# An antibody interface on a PqqD family chaperone

A phenylalanine on a helix, part of a hydrophobic patch in an otherwise largely acidic surface, is the landmark of this site. The target is a lasso peptide biosynthesis PqqD family chaperone from Bacillaceae, and the binder is an antibody Fv. All structures and outcomes described here come from computation, and none has been measured.

Target: MHSVHNLSVESMINRNLGFFASDMGGEKVLLSIDSGKYYNLGEIGGQIWDLIESKCSVNNLIETLTTEFAIEQDQCEVQVLEFLESLYKEGLIEIHEI

Starting design: VH: QVQLQQSGPGLVKPSQTLSLTCTVAGGSLNKRKSRWSWIRQPAGKGLEWIGRIDDNGETDYNPSLKSRVTISVDTSKNQFSLRLSSVTAEDTAVYYCARDTVSIRGNGYALEVWGKGTTVTVSS VL: AIRMTQSPSSLSASVGDRVTITCQASQDIGIALNWYQQKPGKAPKLLIYVASYLMTGVPSRFSGSGFGTDFTFTISSLQPEDIATYYCQQDGSDPVTFGQGTKLEIK

Predicted structure:
């Protein structure tokens, strides 16, 4: 499976392996097993992490978040894409165009 | 998209209670991380936050107004309301309702969606 | 309560000028600062949230920066439709507070 750095709402995404997740005060914290580095994803970022446990489209992720949370569709799209890009740069997820 | 429709009287007599209602269209009051706010602005002056109510029904009020303010929700009507008791001429202002948006990153909220405002005059 | 001080209180500039407005918080608020535009007779409009993120549909000539107590709002090339009063607002600590506003006019 080859990752492509062209993130869009049609992209499919999945978690990379090698991270331990913990809930701390409603926020999701990841620990890299290899490096020992910590990543605090926050509350909504933690929900995103849970939703991408299985491979899913960015469109479906956005639809779930706008149904659940008080955020407008267009704003949610911008923020989700920015968040996923940051996870990709840290090696936490893979991105696939389909 | 969410729109906020304000209603309530534009004229209130001193010592009475100001009562305003904000109806949410195109969305629901009970979404997670929602915060529903009231803000006011006297003519030619700045913005003053009155308070908010969140999706859990928890309220937070500006300490300067706290003894006189009640913010409540009616989920069956998709409305939230402001009551400000014992009004004086100093309460004359444009009153806005607003909904916060939440940021995926950080702890920030911002007042994204605003009602058009209700001009309230307190006069005998 | 956290006091938000905007500078300047009013400002005149020409079309095409770079405009800078500053906002200072009386305490550290991290990046919990928002910028609003308000035209006469209208509700405020959110332009920038969390110090530096543009709302969807806001022209790229608008920008924000800052951290802690010192924040800057910039219009890179002033346009006639940018005549408004601009407010900063913190959400780092209750009660939510606004700056006193900066009235921007075209020369």
């Amino acid at each position: 499976m080859h990752s492509v750095h062209n993130l869009s709402v049609e992209s499919m995404i999945n978690r990379n392996l090698g991270f331990f997740a913990s809930d701390m005060g409603g926020e999701k914290v990841l620990l890299s097993i290899d490096s020992g580095k910590y990543y605090n994803l926050g509350e909504i970022g933690g929900q995103i992490w849970d939703l991408i446990e299985s491979k899913c489209s960015v469109n479906n992720l956005i639809e779930t978040l706008t149904t659940e949370f008080a955020i407008e569709q267009d704003q949610c799209e911008v923020q989700v894409l920015e968040f996923l890009e940051s996870l990709y740069k840290e090696g936490l997820i893979e991105i696939h165009e389909i | 998209q969410v729109q906020l429709q304000q209603s309530g009287p534009g004229l209130v007599k001193p010592s009475q209670t100001l009562s305003l209602t904000c109806t949410v269209a195109g969305g629901s009051l009970n979404k997670r991380k929602s915060r529903w706010s009231w803000i006011r602005q006297p003519a030619g002056k700045g913005l003053e936050w009155i308070g908010r109510i969140d999706d859990n029904g928890e309220t937070d009020y500006n300490p300067s107004l706290k003894s006189r303010v009640t913010i409540s929700v009616d989920t069956s009507k998709n409305q939230f309301s402001l009551r400000l008791s014992s009004v004086t001429a100093e309460d004359t202002a444009v009153y806005y309702c607003a909904r916060d948006t939440v940021s995926i990153r950080g702890n920030g909220y911002a007042l994204e969606v605003w009602g058009k405002g209700t001009t309230v005059t307190v006069s005998s | 309560a956290i006091r938000m001080t905007q500078s300047p209180s009013s400002l005149s500039a020409s079309v095409g000028d770079r405009v800078t407005i500053t906002c200072q918080a009386s305490q550290d608020i991290g990046i919990a600062l928002n910028w609003y535009q308000q035209k006469p007779g209208k509700a405020p409009k959110l332009l920038i949230y969390v110090a530096s993120y543009l709302m969807t549909g806001v022209p790229s000539r608008f920008s924000g920066s800052g951290f802690g107590t010192d924040f800057t709002f910039t219009i890179s090339s002033l346009q006639p439709e940018d005549i408004a009063t601009y407010y900063c607002q913190q959400d780092g600590s209750d009660p939510v507070t606004f700056g006193q506003g900066t009235k921007l006019e075209i020369k």

Numbering runs sequentially along each chain, without an antibody numbering scheme. Binder residues are marked heavy or light. Each trial is compared with the parent, the best design up to that point.

## The heavy-chain loops

Trial 1. What does heavy R105F do? The arginine, in CDR-H3, hydrogen-bonds to target S86.

Result: The prediction is about level, and the parent stays. The phenylalanine lies against target I44, I48, Q79, V80 and F83, while heavy V102 loses target I44 and heavy I104 trades target I48 for F69 and I71. The ring may largely be taking over surface that its neighbours already covered.

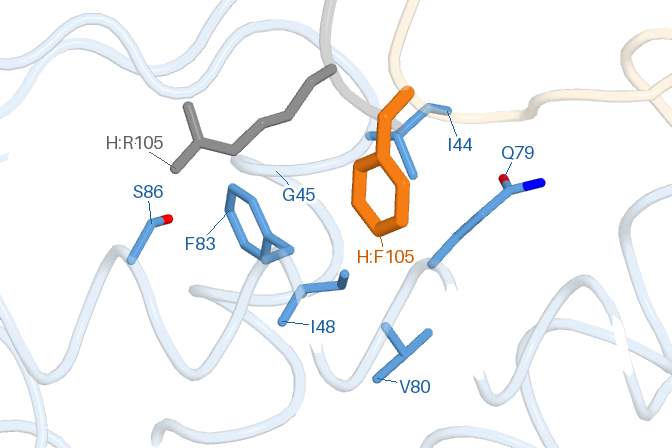
Heavy R105F, with the old side chain in gray, the new one in orange, and target I44, G45, I48, Q79, V80, F83 and S86 in blue. Only one of the repeated predictions is pictured each time, with dashes for its possible hydrogen bonds; the discussion ignores those that don't recur across predictions.

Trial 2. How does heavy R32V fare? This CDR-H1 arginine forms salt bridges with target E43 and E68, rests against E68 and F69, and makes backbone hydrogen bonds with E68 and A70.

Result: It comes out behind in the prediction, with no reliable placement of the antibody. A short, neutral valine cannot bridge the glutamates, which probably removes an anchor.

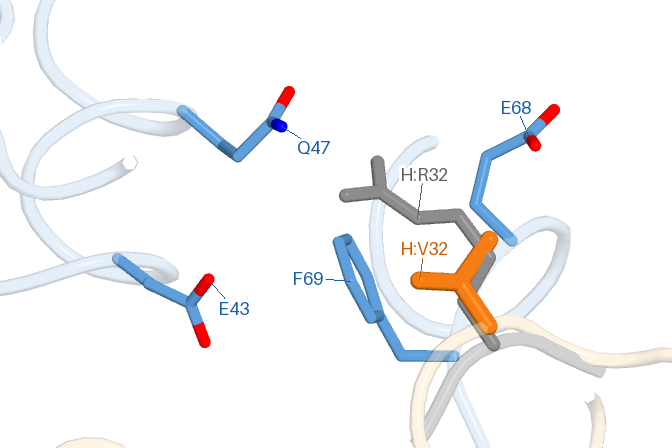
Heavy R32V with target E43, Q47, E68 and F69.

Trial 3. What follows from heavy S103G? The serine only grazes target I44 and Q79.

Result: The substitution is predicted to impair binding, and the pose becomes uncertain. With so little contact to lose, the cause may be glycine's flexibility loosening CDR-H3.

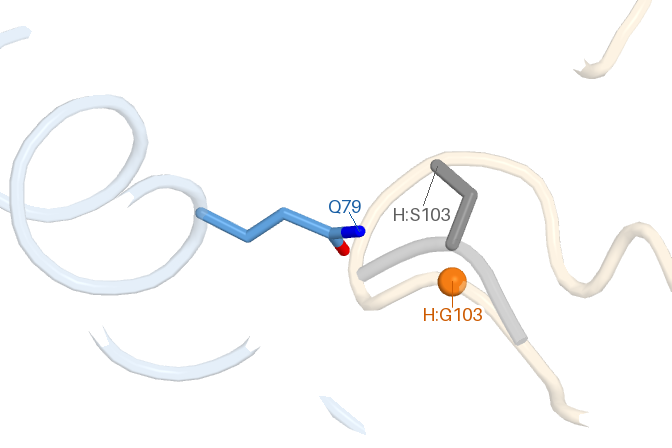
Heavy S103G with target Q79.

Trial 4. What if heavy R105Y replaces the arginine that bonds to target S86?

Result: The predicted effect is negative, and no dependable pose emerges. Since phenylalanine is tolerated, the added hydroxyl may be hard to accommodate in the hydrophobic patch.

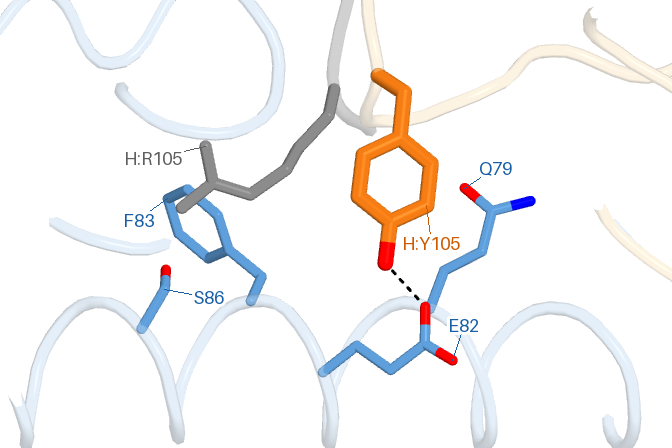
Heavy R105Y with target Q79, E82, F83 and S86.

Trial 5. How does heavy R105K, which keeps the charge of the residue bonded to target S86, compare?

Result: Predicted binding is essentially unchanged, so the parent stays. The lysine loses the hydrogen bond and only brushes target Q79 and E82, suggesting that the bond contributes little.

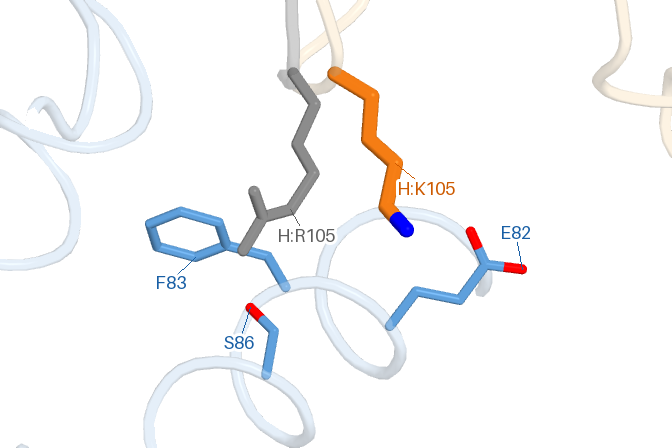
Heavy R105K with target E82, F83 and S86.

Trial 6. What does heavy D100E change? The aspartate has marginal contact with target A70.

Result: The modelled interface holds about steady, and the substitution is not kept. The glutamate finds no lasting partner, although heavy T101 gains a hydrogen bond to the backbone of target A70. The length of this acid seems to matter little.

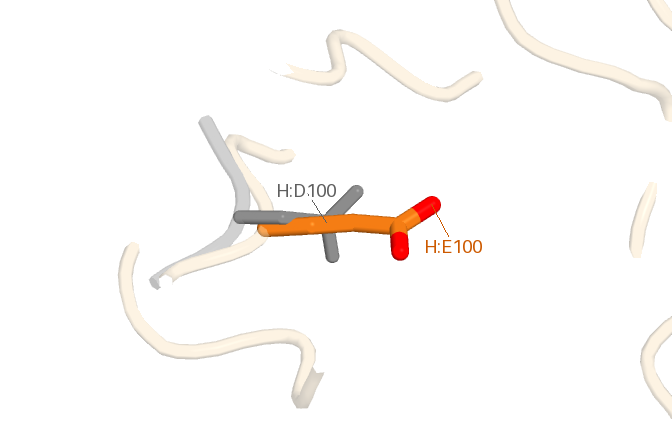
Heavy D100E, with no target residue near enough to draw.

Trial 7. What happens with heavy N107M? The asparagine lightly touches target E27.

Result: The modelled interface deteriorates, and the antibody cannot be placed with confidence. The faint original contact does not explain this, though a compact polar residue may help shape the loop.

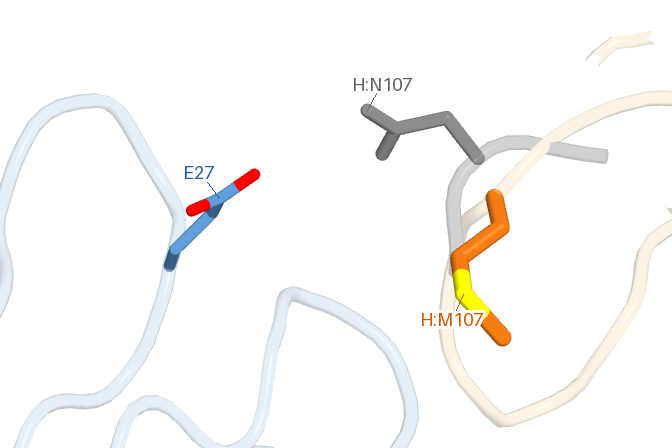
Heavy N107M with target E27.

Trial 8. What does heavy R105I do in place of the arginine and its hydrogen bond to target S86?

Result: It comes out ahead in the prediction and becomes the parent. The isoleucine rests against target E82, and heavy I104 gains contact with target I71. A compact, branched side chain may suit the edge of the patch because, unlike phenylalanine, it takes no contacts from its neighbours.

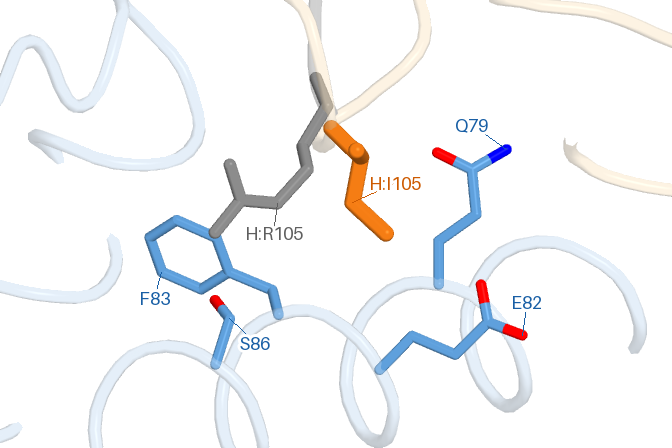
Heavy R105I with target Q79, E82, F83 and S86.

Trial 9. How does heavy I105P fare, replacing the isoleucine against target E82?

Result: The predicted effect is negative, so isoleucine stays. Proline contacts target Q79 instead. Its ring restricts the backbone and removes the amide hydrogen, either of which could suit this loop poorly.

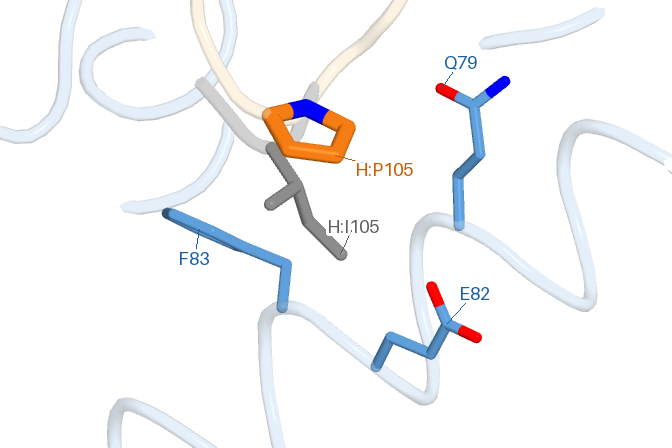
Heavy I105P with target Q79, E82 and F83.

Trial 10. What follows from heavy V102L? The valine sits against target I44.

Result: The modelled interface improves greatly, and this becomes the parent. Leucine reaches both target E43 and I44. Heavy I105 gains packing and a backbone hydrogen bond with target Q79, while heavy I104 loses target V80. The longer side chain probably fills the space better and helps seat the whole loop.

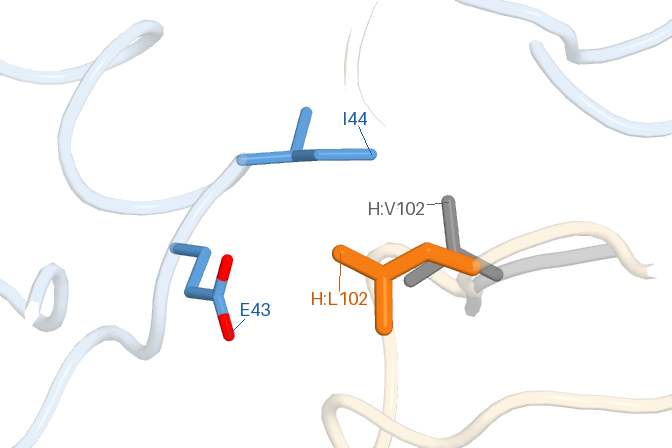
Heavy V102L with target E43 and I44.

## Contacts across both chains

Trial 11. What does light M55F do? This CDR-L2 methionine leans on target Q75.

Result: The prediction hardly moves, and methionine stays. Phenylalanine meets the same glutamine, so its ring appears to offer nothing extra.

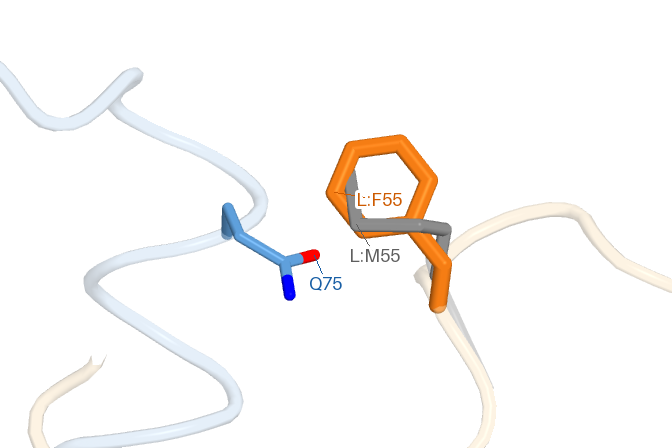
Light M55F with target Q75.

Trial 12. What happens with heavy S34A? The serine, in CDR-H1, just skims target A70.

Result: The substitution is predicted to improve binding and is carried forward. Alanine touches target A70 just as lightly. Elsewhere, heavy K31 gains a hydrogen bond to the backbone of target T67, and heavy N107 loses one to target E27. The benefit is probably indirect, through the way CDR-H1 settles.

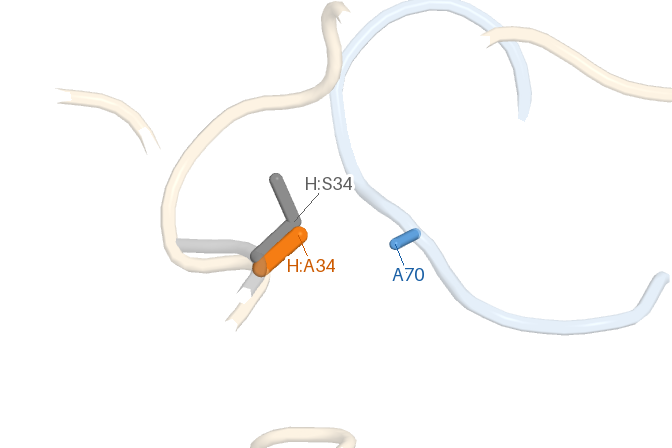
Heavy S34A with target A70.

Trial 13. How does heavy L102D + N107I compare? The leucine covers target E43 and I44. The asparagine now lies against target G42 and E43 and hydrogen-bonds to the latter's backbone.

Result: The pair comes out far behind in the prediction. Aspartate scarcely reaches target I44, and isoleucine makes no stable contact. Heavy I104 loses target I48, and heavy I105 loses its backbone bond to target Q79, despite gains elsewhere at target E43 and A70. An acid near target E43 and the loss of the asparagine's bond are both plausible causes, but their shares cannot be separated.

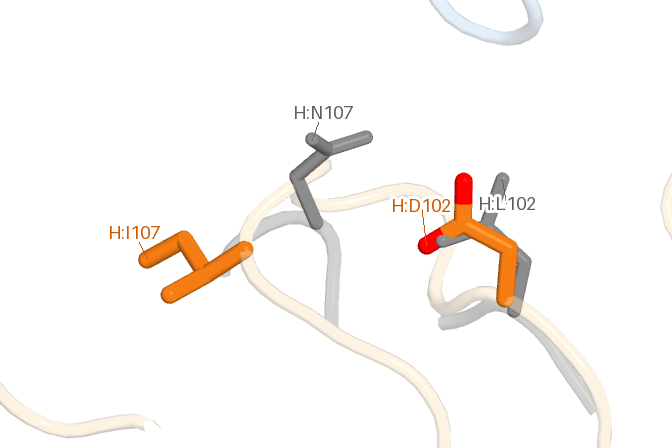
Heavy L102D + N107I, with the old binder laid onto the new pose and no target residue near enough to draw.

Trial 14. What does heavy E112D + light Y53R change? In the parent, the glutamate only brushes target E72 and Q75, and the tyrosine grazes target E82.

Result: The predicted effect is positive, and both substitutions enter the parent. Light R53 forms a salt bridge with target E82, while heavy D112 has no lasting contact. New hydrogen bonds join heavy R32 to target Q47, heavy T101 to the backbone of target A70, and light T56 to target D74. Heavy I104 loses target I71. The salt bridge is an appealing explanation, but neither substitution is tested alone.

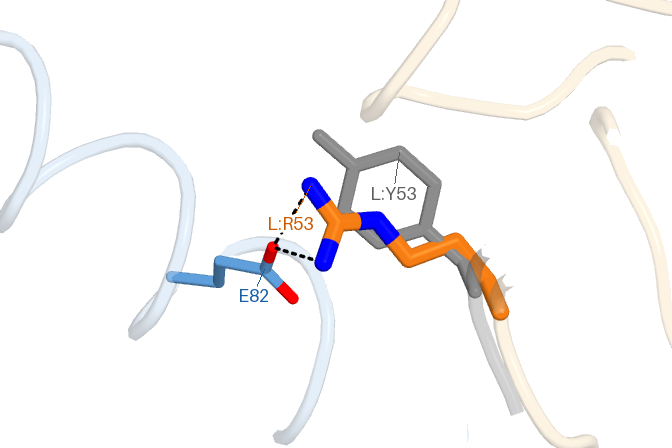
Light Y53R with target E82.

Trial 15. What follows from light Y49I? This framework tyrosine hydrogen-bonds to target Q75 and Q79 and lies against the latter.

Result: The modelled interface deteriorates. Isoleucine makes no steady contact, and light T56 loses its bond to target D74 and its packing on Q75, while light R53 picks up target Q79. The tyrosine's reach and hydroxyl are probably what let it engage both glutamines.

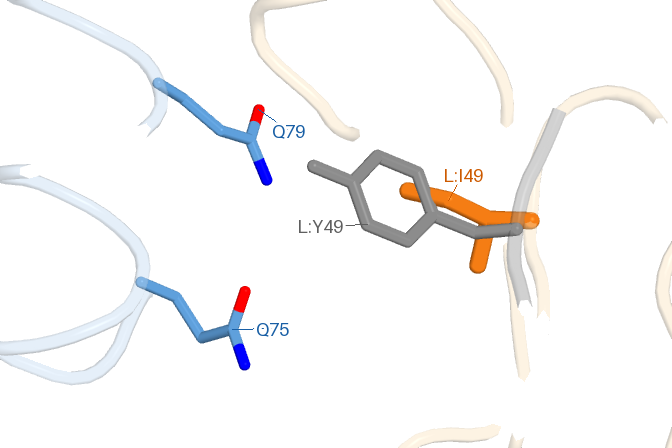
Light Y49I with target Q75 and Q79.

## CDR-H2 and CDR-H3

Trial 16. What does heavy D60N do? This CDR-H2 aspartate has no regular contact with the target.

Result: The predicted effect is neutral, and the parent stays. Asparagine makes no contact either, so the charge removed is probably too distant to matter.

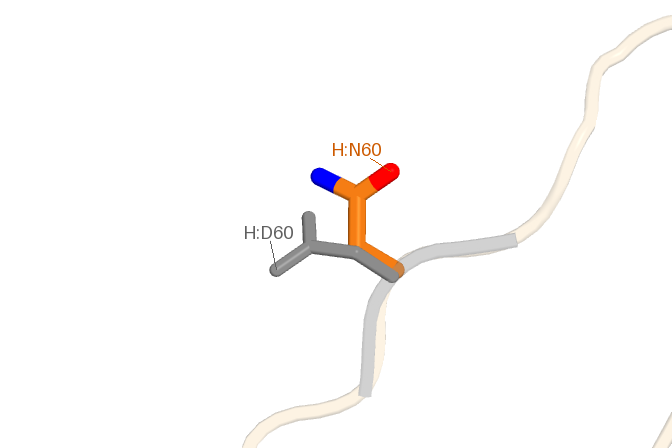
Heavy D60N, with no target residue near enough to draw.

Trial 17. How does heavy T101I + L102R fare? The threonine hydrogen-bonds to the backbone of target A70 and touches I71, and the leucine covers target E43 and I44.

Result: The pair is predicted to impair binding and is dropped. Isoleucine contacts target A70 and I71 but loses the hydrogen bond. Arginine keeps leucine's partners and adds a salt bridge to target E43, and heavy N107 bonds to target E27. The lost hydroxyl, the cost of placing a charge against target I44, or both may outweigh these gains.

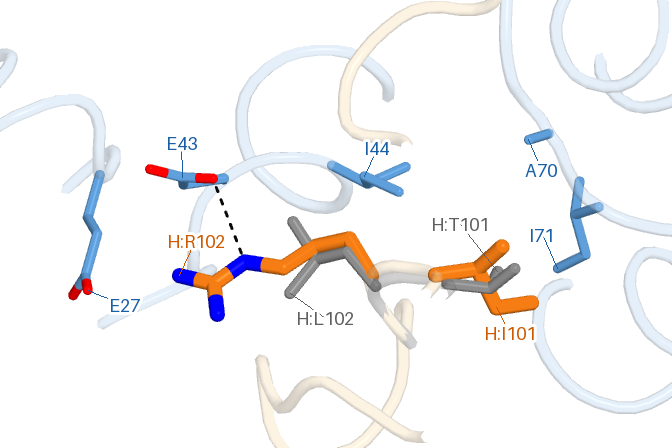
Heavy T101I + L102R with target E27, E43, I44, A70 and I71.

## The whole interface

The best design is the parent from trial 14, carrying heavy S34A + V102L + R105I + E112D and light Y53R. It comes out far ahead of the start in the prediction, and its interface is modelled with confidence.

Final design: VH: QVQLQQSGPGLVKPSQTLSLTCTVAGGSLNKRKARWSWIRQPAGKGLEWIGRIDDNGETDYNPSLKSRVTISVDTSKNQFSLRLSSVTAEDTAVYYCARDTLSIIGNGYALDVWGKGTTVTVSS VL: AIRMTQSPSSLSASVGDRVTITCQASQDIGIALNWYQQKPGKAPKLLIYVASRLMTGVPSRFSGSGFGTDFTFTISSLQPEDIATYYCQQDGSDPVTFGQGTKLEIK

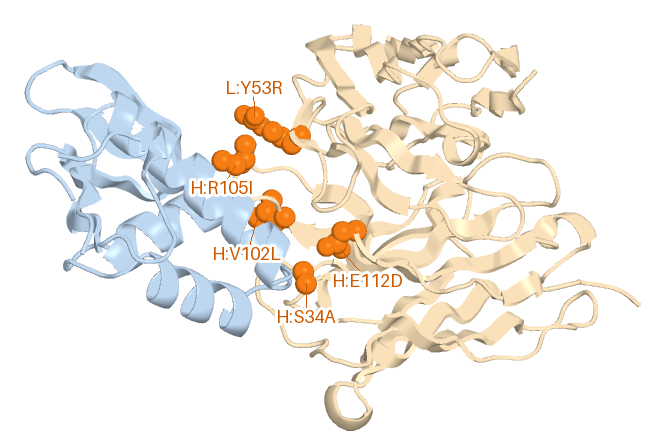
The final complex, with the target in pale blue, the binder in pale orange, and side chains that differ from the start as orange spheres.

At the hydrophobic patch, the predictions favor aliphatic side chains on CDR-H3: leucine at heavy 102 against target E43 and I44, and isoleucine at heavy 105 against target Q79, E82 and F83. Between them, heavy I104, which is never varied, covers target I44, I48, Q79 and F83.

Around the patch, they favor positive charges facing the acids. Heavy R32 pairs with target E68 and light R53 with target E82, while the untested heavy K33 and R99 meet target E43 and E72. They also favor keeping the hydrogen-bonding side chains of light Y49, heavy N107 and, less certainly, heavy T101, along with a small alanine at heavy 34.

The predictions argue against valine at heavy 32, glycine at heavy 103, tyrosine or proline at heavy 105, and aliphatic replacements at heavy 107 or light 49. Either charge at heavy 102 also looks unfavorable, although each is tried only alongside another substitution.